The target was the twitching motility protein PilT from Salinisphaera.

Target sequence: MIIVDTNVIVAGLITHNPAAPTARLLDAVVSGQVRPLLSAALLDEYRAALLRPKIRKLHGLGEAQIDELLARIVHHAMWREPAASGSSAPDKGDNHLWDMLYAEPAATLVTGDLRLLDTPPFEARVVRVQDYDPDPH

Starting minibinder sequence: MERRREFLRFFKNLKEEAEFLKELIPEISSEIPISKDSDNKKGFDYLLKILEEALRKVLFKIAKR

The predicted pose of the binder on its target:
């Protein structure tokens, strides 16, 4: 089980390198090869980030294409709405990620945010994209 | 993978975008009765709200022209 942070989704969509770890993970999530945990808070964050004008210039997609992409991710996702955990992330906007990890201890958060990687609470599993292996054993 | 780009369509105008959303919404709605997991039904319901709002915005832009 994984949680894919927004910065990974953004990087995977904007990269020109299909072999990049972020691109490979995004493709696996869209195809259903990997089934992520997802919540309303995380989906809203994906949509908001992907529709920022600076980011739109990089991927060239409109709202309908982004909504189609998100629909494919939701189709394969495991939906969770965790209760507040009481843990505070370095950025308050990321508290929902800690809430999810607290509710799903078997889950791993995949992120490019060094602050999340450096200070996970309650021994939560937080890894970089290149350290995540999408192939199950 | 190439499939995400193959499935993402570029629309020539707002009318084509609206027609795509009108087709996508019932496809997502059809997933709800198939799902046995009540949490996943919540996810599809939330997505429908997003898509319905997106459709309303496109239709409003068309009406302003």
């Amino acid at each position: 089980m994984i949680i894919v942070d927004t910065n990974v989704i953004v990087a995977g969509l904007i990269t020109h390198n299909p072999a990049a770890p972020t691109a490979r993970l995004l493709d696996a999530v869209v195809s259903g090869q990997v089934r992520p945990l997802l919540s309303a808070a995380l989906l809203d964050e994906y949509r908001a980030a992907l529709l920022r004008p600076k980011i739109r210039k990089l991927h060239g997609l409109g709202e309908a294409q982004i909504d189609e992409l998100l629909a494919r991710i939701v189709h394969h996702a495991m939906w969770r709405e965790p209760a507040a955990s009481g843990s505070s992330a370095p950025d308050k906007g990321d508290n929902h990620l800690w809430d999810m990890l607290y509710a799903e201890p078997a889950a791993t958060l995949v992120t490019g945010d060094l602050r999340l990687l450096d200070t996970p609470p309650f021994e939560a599993r937080v890894v970089r994209v290149q350290d995540y292996d999408p192939d199950p054993h | 993978m190439e499939r995400r780009r193959e499935f993402l369509r570029f629309f020539k105008n707002l009318k084509e975008e609206a027609e795509f959303l009108k087709e996508l919404i019932p496809e997502i709605s059809s997933e709800i009765p198939i799902s046995k997991d009540s949490d996943n039904k919540k996810g599809f319901d939330y997505l429908l709200k997003i898509l319905e709002e997106a459709l309303r915005k496109v239709l409003f832009k068309i009406a302003k022209r």

All structures and binding outcomes described here came from computation, and none was measured.

## Trial 1: F44M

F44M was predicted to underperform the reference, the best design so far, which at this stage was the starting sequence. Phe44, in the binder's second helix, had rested against the target's Val74 and His75. The variant could not be placed reliably, suggesting that a flexible methionine was a poor substitute for a flat, rigid ring on this patch.

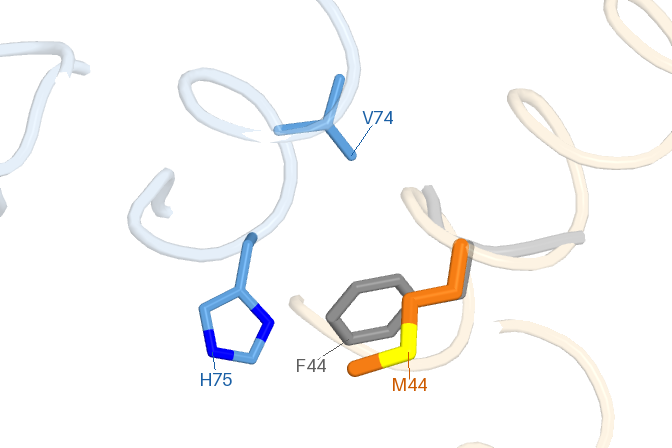
F44M beside the target's Val74 and His75, with the old side chain in gray, the new one in orange and target residues in blue. Each close-up shows one of several predicted models, with close polar atoms joined by dashes; the text goes by what most predictions agree on, which may be fewer bonds.

## Trial 2: K42Y

With K42Y, the binder was expected to bind less avidly than the reference. Lys42, also in the second helix, had only grazed the target's Trp79. Tyrosine can stack with tryptophan, but no dependable complex emerged, and so faint an original contact did not explain the setback.

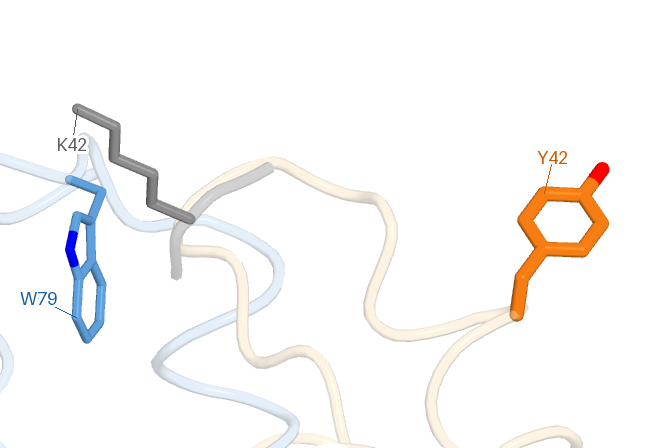
K42Y near the target's Trp79, with the variant laid onto the earlier design's pose.

## Trial 3: R4G and R9S

The R4G, R9S variant was predicted to bind more tightly and became the reference. Both positions lay in the binder's N-terminal loop. Arg4 had formed a salt bridge with the target's Asp27 and a hydrogen bond to the backbone of Gly12, whereas glycine made no lasting contact. Ser9 kept the backbone hydrogen bond from Arg9 to the target's Gln65 and added bonds to Glu68, through its backbone as well as its side chain.

Nearby, the backbone of the binder's Phe7 gained a hydrogen bond to the target's Arg72, while the binder's Leu8 and Phe10 lost contact with Gln65 and Leu61, respectively. The loop had apparently resettled in a way that outweighed the lost salt bridge, although neither replacement could be credited alone.

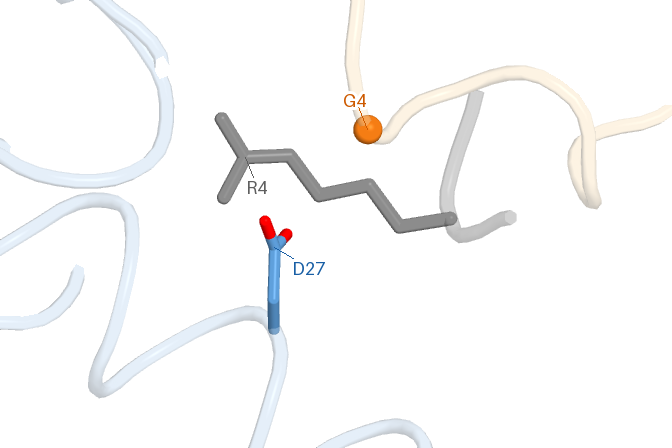
R4G near the target's Asp27, with the old binder laid onto the new pose.

## Trial 4: F7P and R56A

Together, F7P and R56A were predicted to fall far below the reference, and the variant had no reliable pose. The binder's Phe7 had lain against the target's Val30, Leu69 and Arg72, whereas Arg56, in the second helix, had no persistent contact. Proline removes the aromatic ring, constrains the backbone and lacks an amide hydrogen, making it the likelier cause, though it was not tested separately.

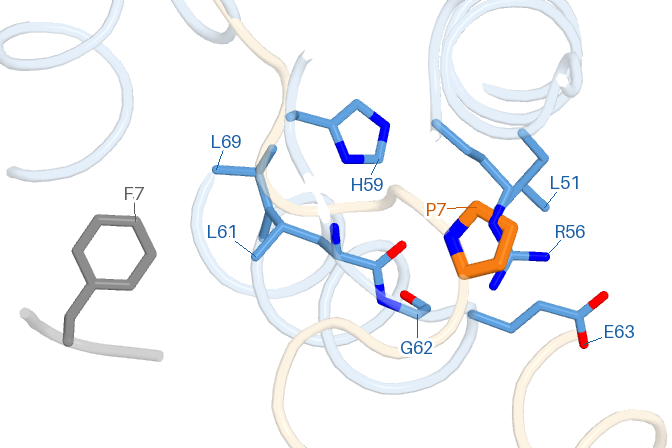
F7P with target residues including Leu61 and Leu69, the variant laid onto the earlier design's pose.

## Trial 5: D45K and A54N

With D45K and A54N, the binder was expected to bind more avidly, and both second-helix replacements were carried forward. Position 45 made no steady target contact with either side chain. Ala54 had scarcely reached the target's Arg47 and Asp67, but Asn54 touched Glu63 and hydrogen-bonded to Asp67. A neutral amide is a natural donor to such a carboxylate and plausibly helped, although the charge reversal at position 45 may also have contributed.

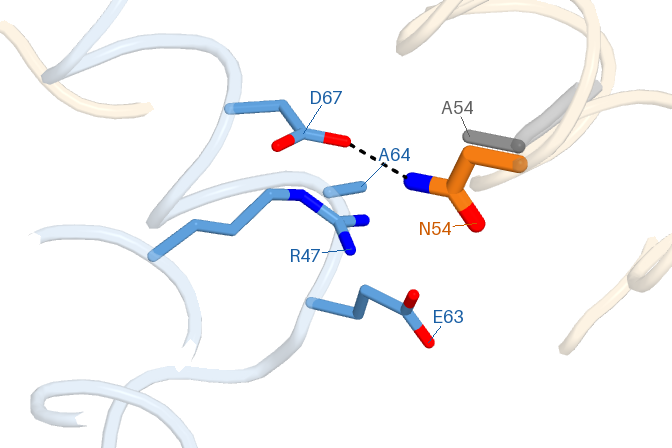
A54N among the target's Arg47, Glu63, Ala64 and Asp67.

## Trial 6: L8K and N54V

The L8K, N54V variant was predicted to bind far less tightly than the reference and could not be positioned with confidence. Leu8, in the binder's loop, had nestled against the target's Leu61, Glu68 and Leu69, so lysine brought a charge to a partly hydrophobic site. Valine, conversely, could not reproduce the hydrogen bond from Asn54 to the target's Asp67. Either mismatch could have been responsible.

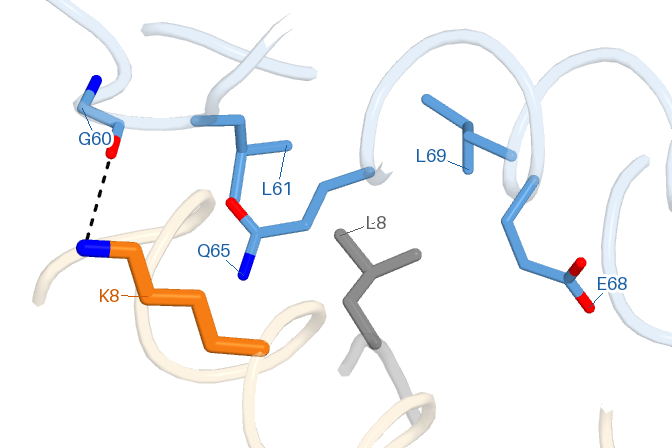
L8K beside the target's Leu61, Gln65, Glu68 and Leu69.

## Trial 7: G43L

G43L was predicted to underperform the reference by a wide margin. Gly43, in the binder's second helix, had sat just within reach of the target's Val74 and Trp79. With leucine there, no credible complex was obtained. The sparse contact of glycine probably reflected a close approach of the helix that left little room for a side chain.

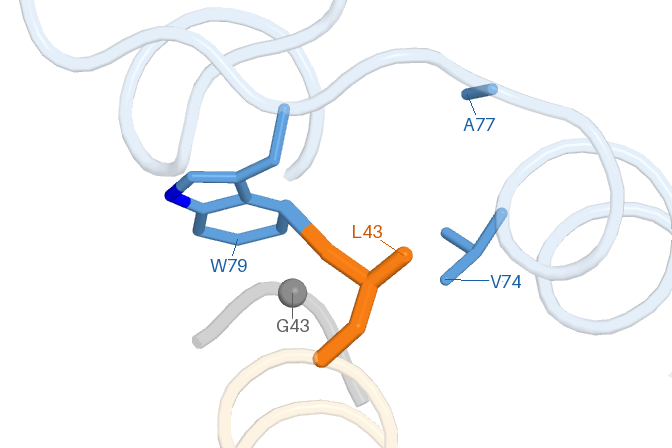
G43L near the target's Val74, Ala77 and Trp79.

## Trial 8: F10S

With F10S, the binder was expected to bind more avidly, and this variant became the reference. Position 10, in the loop, only brushed the target's Gln65 both before and after, so the contacts did not explain the gain. The ring had lost its contact with the target's Leu61 in trial 3, and exchanging an underused hydrophobic group for a small polar one may have suited the loop.

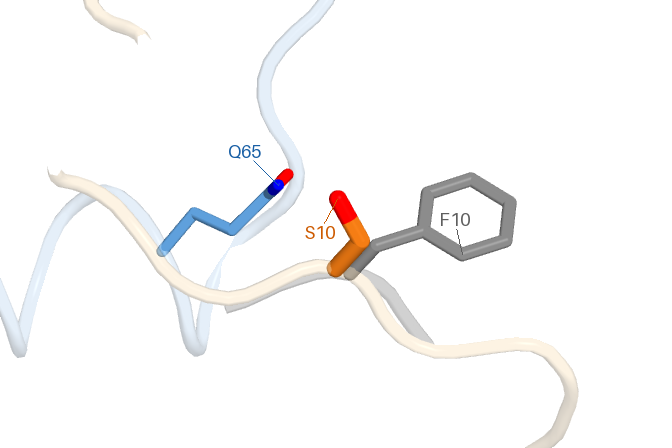
F10S beside the target's Gln65.

## Trial 9: Y46H and L47M

The Y46H, L47M variant was predicted to bind more tightly and replaced the reference. In the second helix, His46 preserved the contacts of tyrosine with the target's Ala40 and Trp79 and its hydrogen bond to Asp44, while giving up Leu43. Leu47 had met the target's Ala71 and Val74, and the longer, unbranched Met47 extended this coverage to Asp67 and Leu70.

Elsewhere, the binder's Leu21 gained contact with the target's Ala64, while its Arg5 lost a hydrogen bond to the Gly12 backbone and its Asn54 lost contact with Glu63. Broader packing with a preserved polar anchor was a reasonable explanation, but the replacements were not separated.

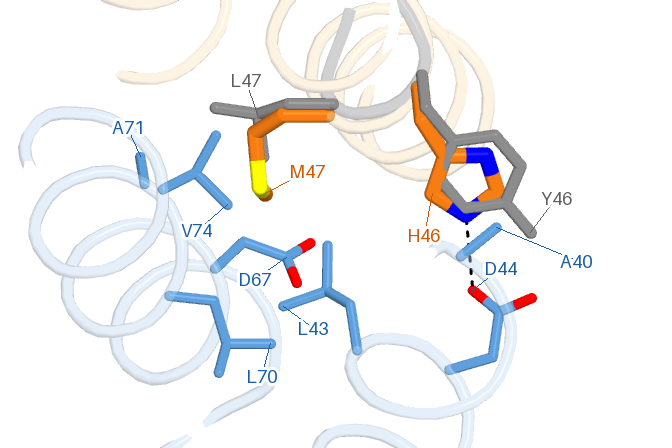
Y46H and L47M with target residues including Ala40, Asp44, Leu70, Ala71 and Val74.

## Trial 10: R3Q and I50Q

R3Q combined with I50Q was predicted to underperform the reference. Arg3, in the binder's loop, had touched the target's Ala23, and glutamine made no lasting contact. In the second helix, Ile50 had lain against the target's Leu43 and Arg47, but Gln50 retained only Arg47. A polar amide is a poor partner for leucine, and lost packing at either position could have accounted for the decline.

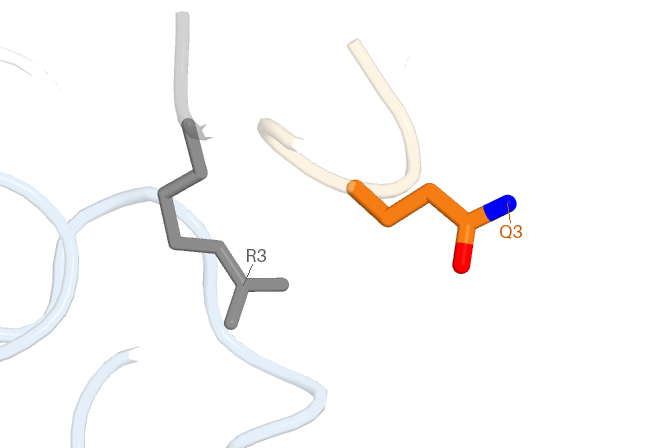
R3Q, with the old binder laid onto the new pose and no target residue close enough to be drawn.

## Trial 11: N54R

With N54R, the binder was expected to bind less avidly than the reference. Arginine exchanged the hydrogen bond to the target's Asp67 for packing and a salt bridge with Glu63, and the binder's Leu21 lost contact with the target's Ala64. This isolated replacement suggested that a short donor directed at Asp67 suited the site better than a long charged side chain, consistent with the trials involving alanine and valine.

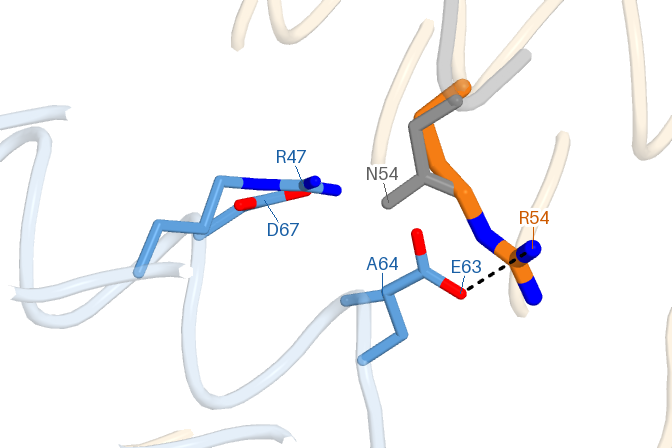
N54R among the target's Arg47, Glu63, Ala64 and Asp67.

## Trial 12: G43L and H46M

The G43L, H46M variant was predicted to bind far less tightly than the reference, and its pose was unresolved. Leucine again occupied the binder position near the target's Val74 and Trp79, while methionine removed the ring that had hydrogen-bonded to the target's Asp44. Since G43L alone had been very unfavorable, the trial revealed little about methionine, except that it offered no rescue.

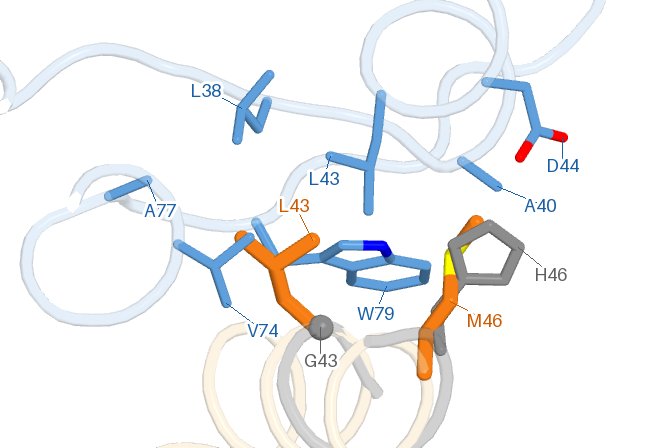
G43L and H46M with target residues including Ala40, Asp44, Val74 and Trp79.

## Trial 13: G43W

G43W was predicted to rank far below the reference. Where the binder's glycine had lightly met the target's Val74 and Trp79, tryptophan left no trustworthy binding arrangement. Like the leucine variants, this pointed to a lack of space, however well an aromatic side chain might otherwise have matched those neighbors.

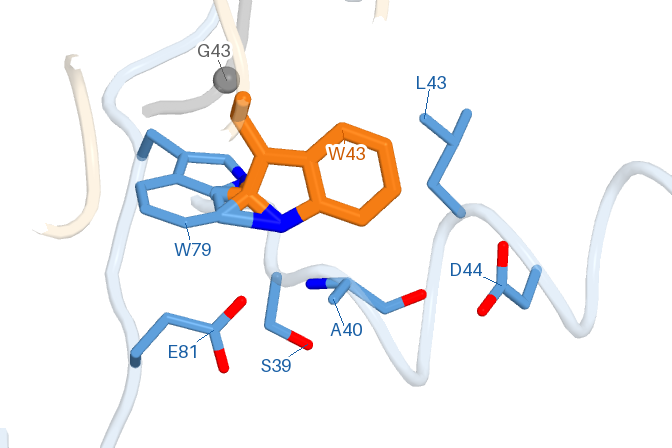
G43W with target residues including Ala40, Leu43, Asp44 and Trp79.

## Trial 14: F11I and D39F

With F11I and D39F, the binder was expected to bind less avidly than the reference. In the loop, Phe11 had covered the target's Ala64 and Gln65, whereas the smaller isoleucine reached only Gln65. In the second helix, Asp39 had been in marginal contact with the target's Trp79 and Arg80, and phenylalanine settled against Trp79. The binder's Phe20 also gained contact with Ala64. The added packing apparently did not compensate for losing the loop's ring, the aspartate's charge, or both.

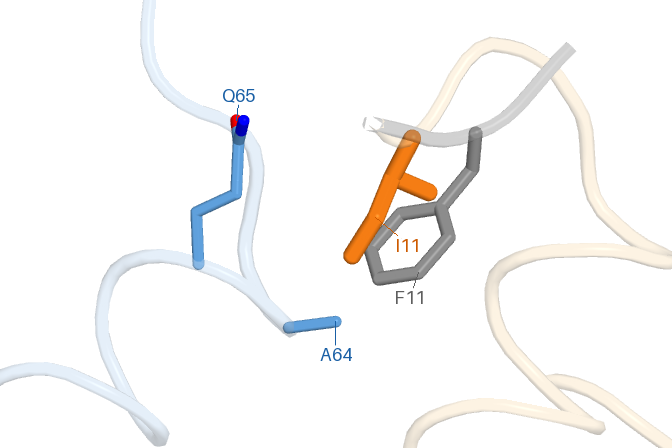
F11I beside the target's Ala64 and Gln65.

## Trial 15: R5W and H46R

The R5W, H46R variant was predicted to bind less tightly than the reference. Tryptophan shifted the contact at loop position 5 from the target's Leu61 to Leu13 and Leu26. Arg46 remained against the target's Ala40 and Trp79 and formed a salt bridge with Asp44, and the binder's Asp39 gained packing with Trp79. These apparently favorable contacts did not explain the decline, which could not be assigned to either replacement.

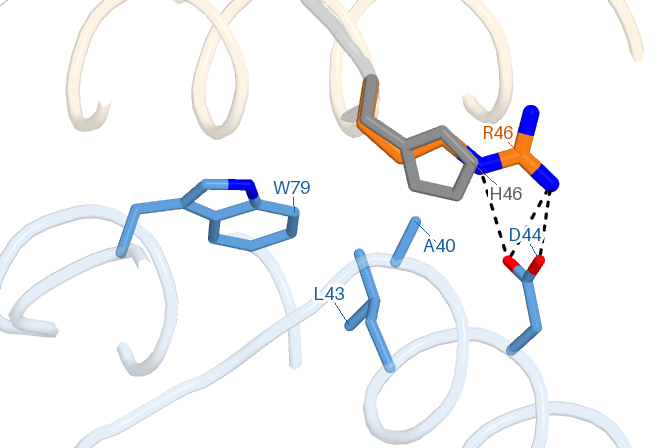
H46R among the target's Ala40, Leu43, Asp44 and Trp79.

## Trial 16: L24D

L24D was predicted to underperform the reference substantially. Leu24, in the binder's first helix, had only skirted the target's Glu68, and aspartate placed a negative charge beside that carboxylate. The binder's Leu8 lost contact with the target's Glu68 and Leu69, and its Ser9 lost the backbone hydrogen bond to Glu68. The binder's Arg5 found new partners in Ala23, Leu26 and Asp27, but these did not suffice. Charge repulsion probably disturbed the loop's attachment, perhaps compounded by aspartate's low helix propensity.

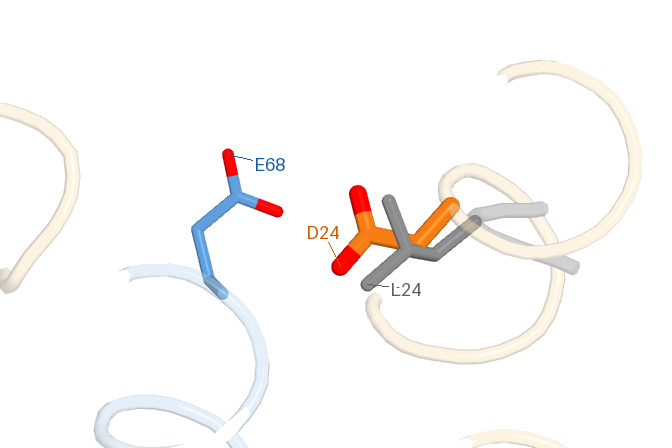
L24D beside the target's Glu68.

## Trial 17: E2P and E31L

With E2P and E31L, the binder was expected to bind more avidly, and both replacements were retained. Glu2 had made no persistent contact, whereas Pro2 rested against the target's His59 and may have stiffened the start of the loop. In the first helix, Leu31 replaced a hydrogen bond to the target's His75 with nonpolar contact. Each replacement thus set a hydrocarbon surface against a histidine and removed a negative charge, but their individual contributions remained unknown.

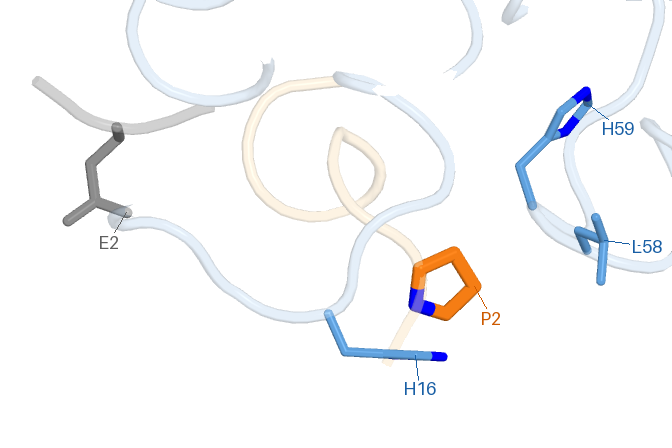
E2P near the target's His16, Leu58 and His59, with the old binder laid onto the new pose.

## Trial 18: R3F and L48K

The R3F, L48K variant was predicted to bind about as well as the reference, which was left unchanged. By now the binder's Arg3 lay against the target's Pro18 and formed a salt bridge with Asp27, and phenylalanine kept only the Pro18 contact. Position 48, in the second helix, had no steady contact with either side chain, while the binder's Asp39 gained packing with the target's Trp79. The salt bridge therefore seemed dispensable when packing was preserved, unless the other changes masked its loss.

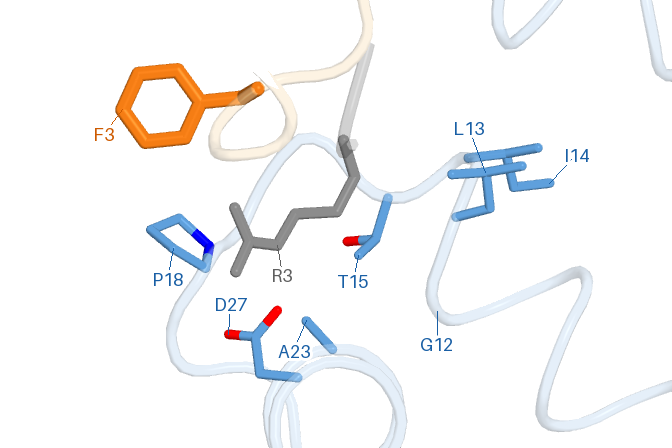
R3F with target residues including Gly12, Pro18, Ala23 and Asp27.

## Trial 19: R5T

R5T was predicted to outperform the reference and was carried forward. The binder's Arg5 had hovered near the target's His59, Gly60 and Leu61, and threonine made similarly faint contact with Leu13. The binder's Arg3 gained a hydrogen bond to the target's Gly12 backbone, while its Phe7 lost contact with Leu69 and its Asn54 lost a hydrogen bond to the Glu63 backbone. The benefit was probably indirect, with a small side chain letting the loop settle more favorably, a reading compatible with the earlier tryptophan variant.

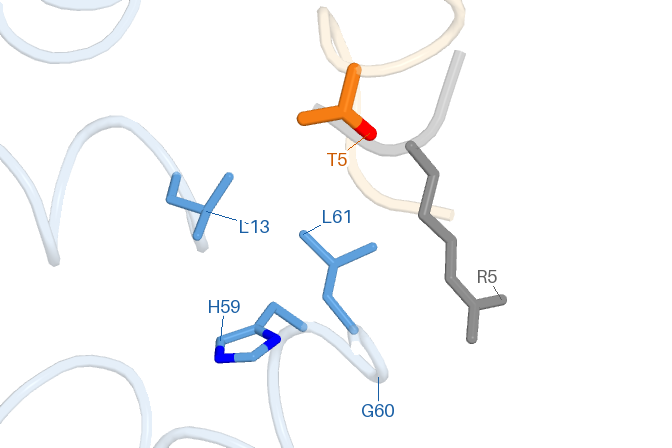
R5T near the target's Leu13, His59, Gly60 and Leu61.

## The final design and the preferences of the target

The best design overall carried E2P, R4G, R5T, R9S, F10S, E31L, D45K, Y46H, L47M and A54N. It was predicted to bind far better than the starting design, with a confidently modelled interface.

Final sequence: MPRGTEFLSSFKNLKEEAEFLKELIPEISSLIPISKDSDNKKGFKHMLKILEENLRKVLFKIAKR

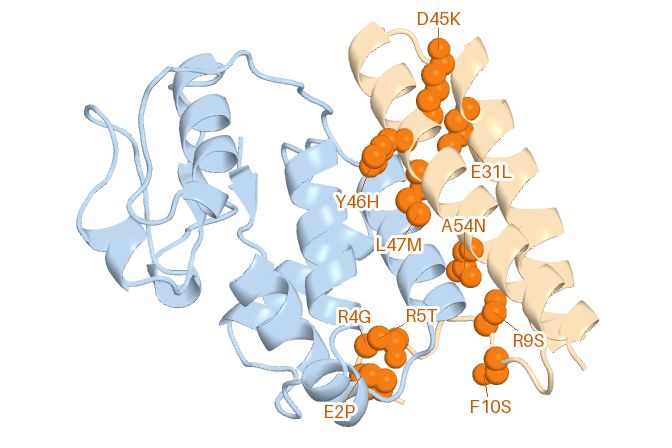
The final complex, with the target in pale blue, the binder in pale orange and side chains differing from the start as orange spheres.

In the binder's loop, the predictions favored hydrophobic anchors interspersed with small residues. Pro2 met the target's Leu13, His59 and Leu61, Phe7 met Val30 and Arg72, Leu8 met Leu61 and Leu69, and Phe11 met Ala64. Ser9 hydrogen-bonded to Gln65 and Glu68, and Arg3 reached Gly12, Pro18 and Asp27, although its charge appeared optional. Small polar side chains were preferred at positions 5 and 10. From the first helix, Glu17 and Leu21 contacted the target's Ala64, Phe20 contacted Glu68 and Leu31 contacted His75.

Along the binder's second helix, the predictions favored glycine at position 43, an aromatic ring at 44 against the target's Val74 and His75, and hydrophobic side chains at 47 and 50 over Leu70, Ala71 and Leu43. Short polar groups accompanied this packing, with Asn40 bonded to the Trp79 backbone, His46 to Asp44 and Asn54 to Asp67. Preferences drawn from paired replacements, including those at 46, 47 and 50, remained less certain.

The predictions argued most strongly against bulk at binder position 43 and a negative charge at position 24, beside the target's Glu68. They also disfavored methionine at 44, tyrosine at 42 and arginine at 54, where even a new salt bridge did not make up for what was lost.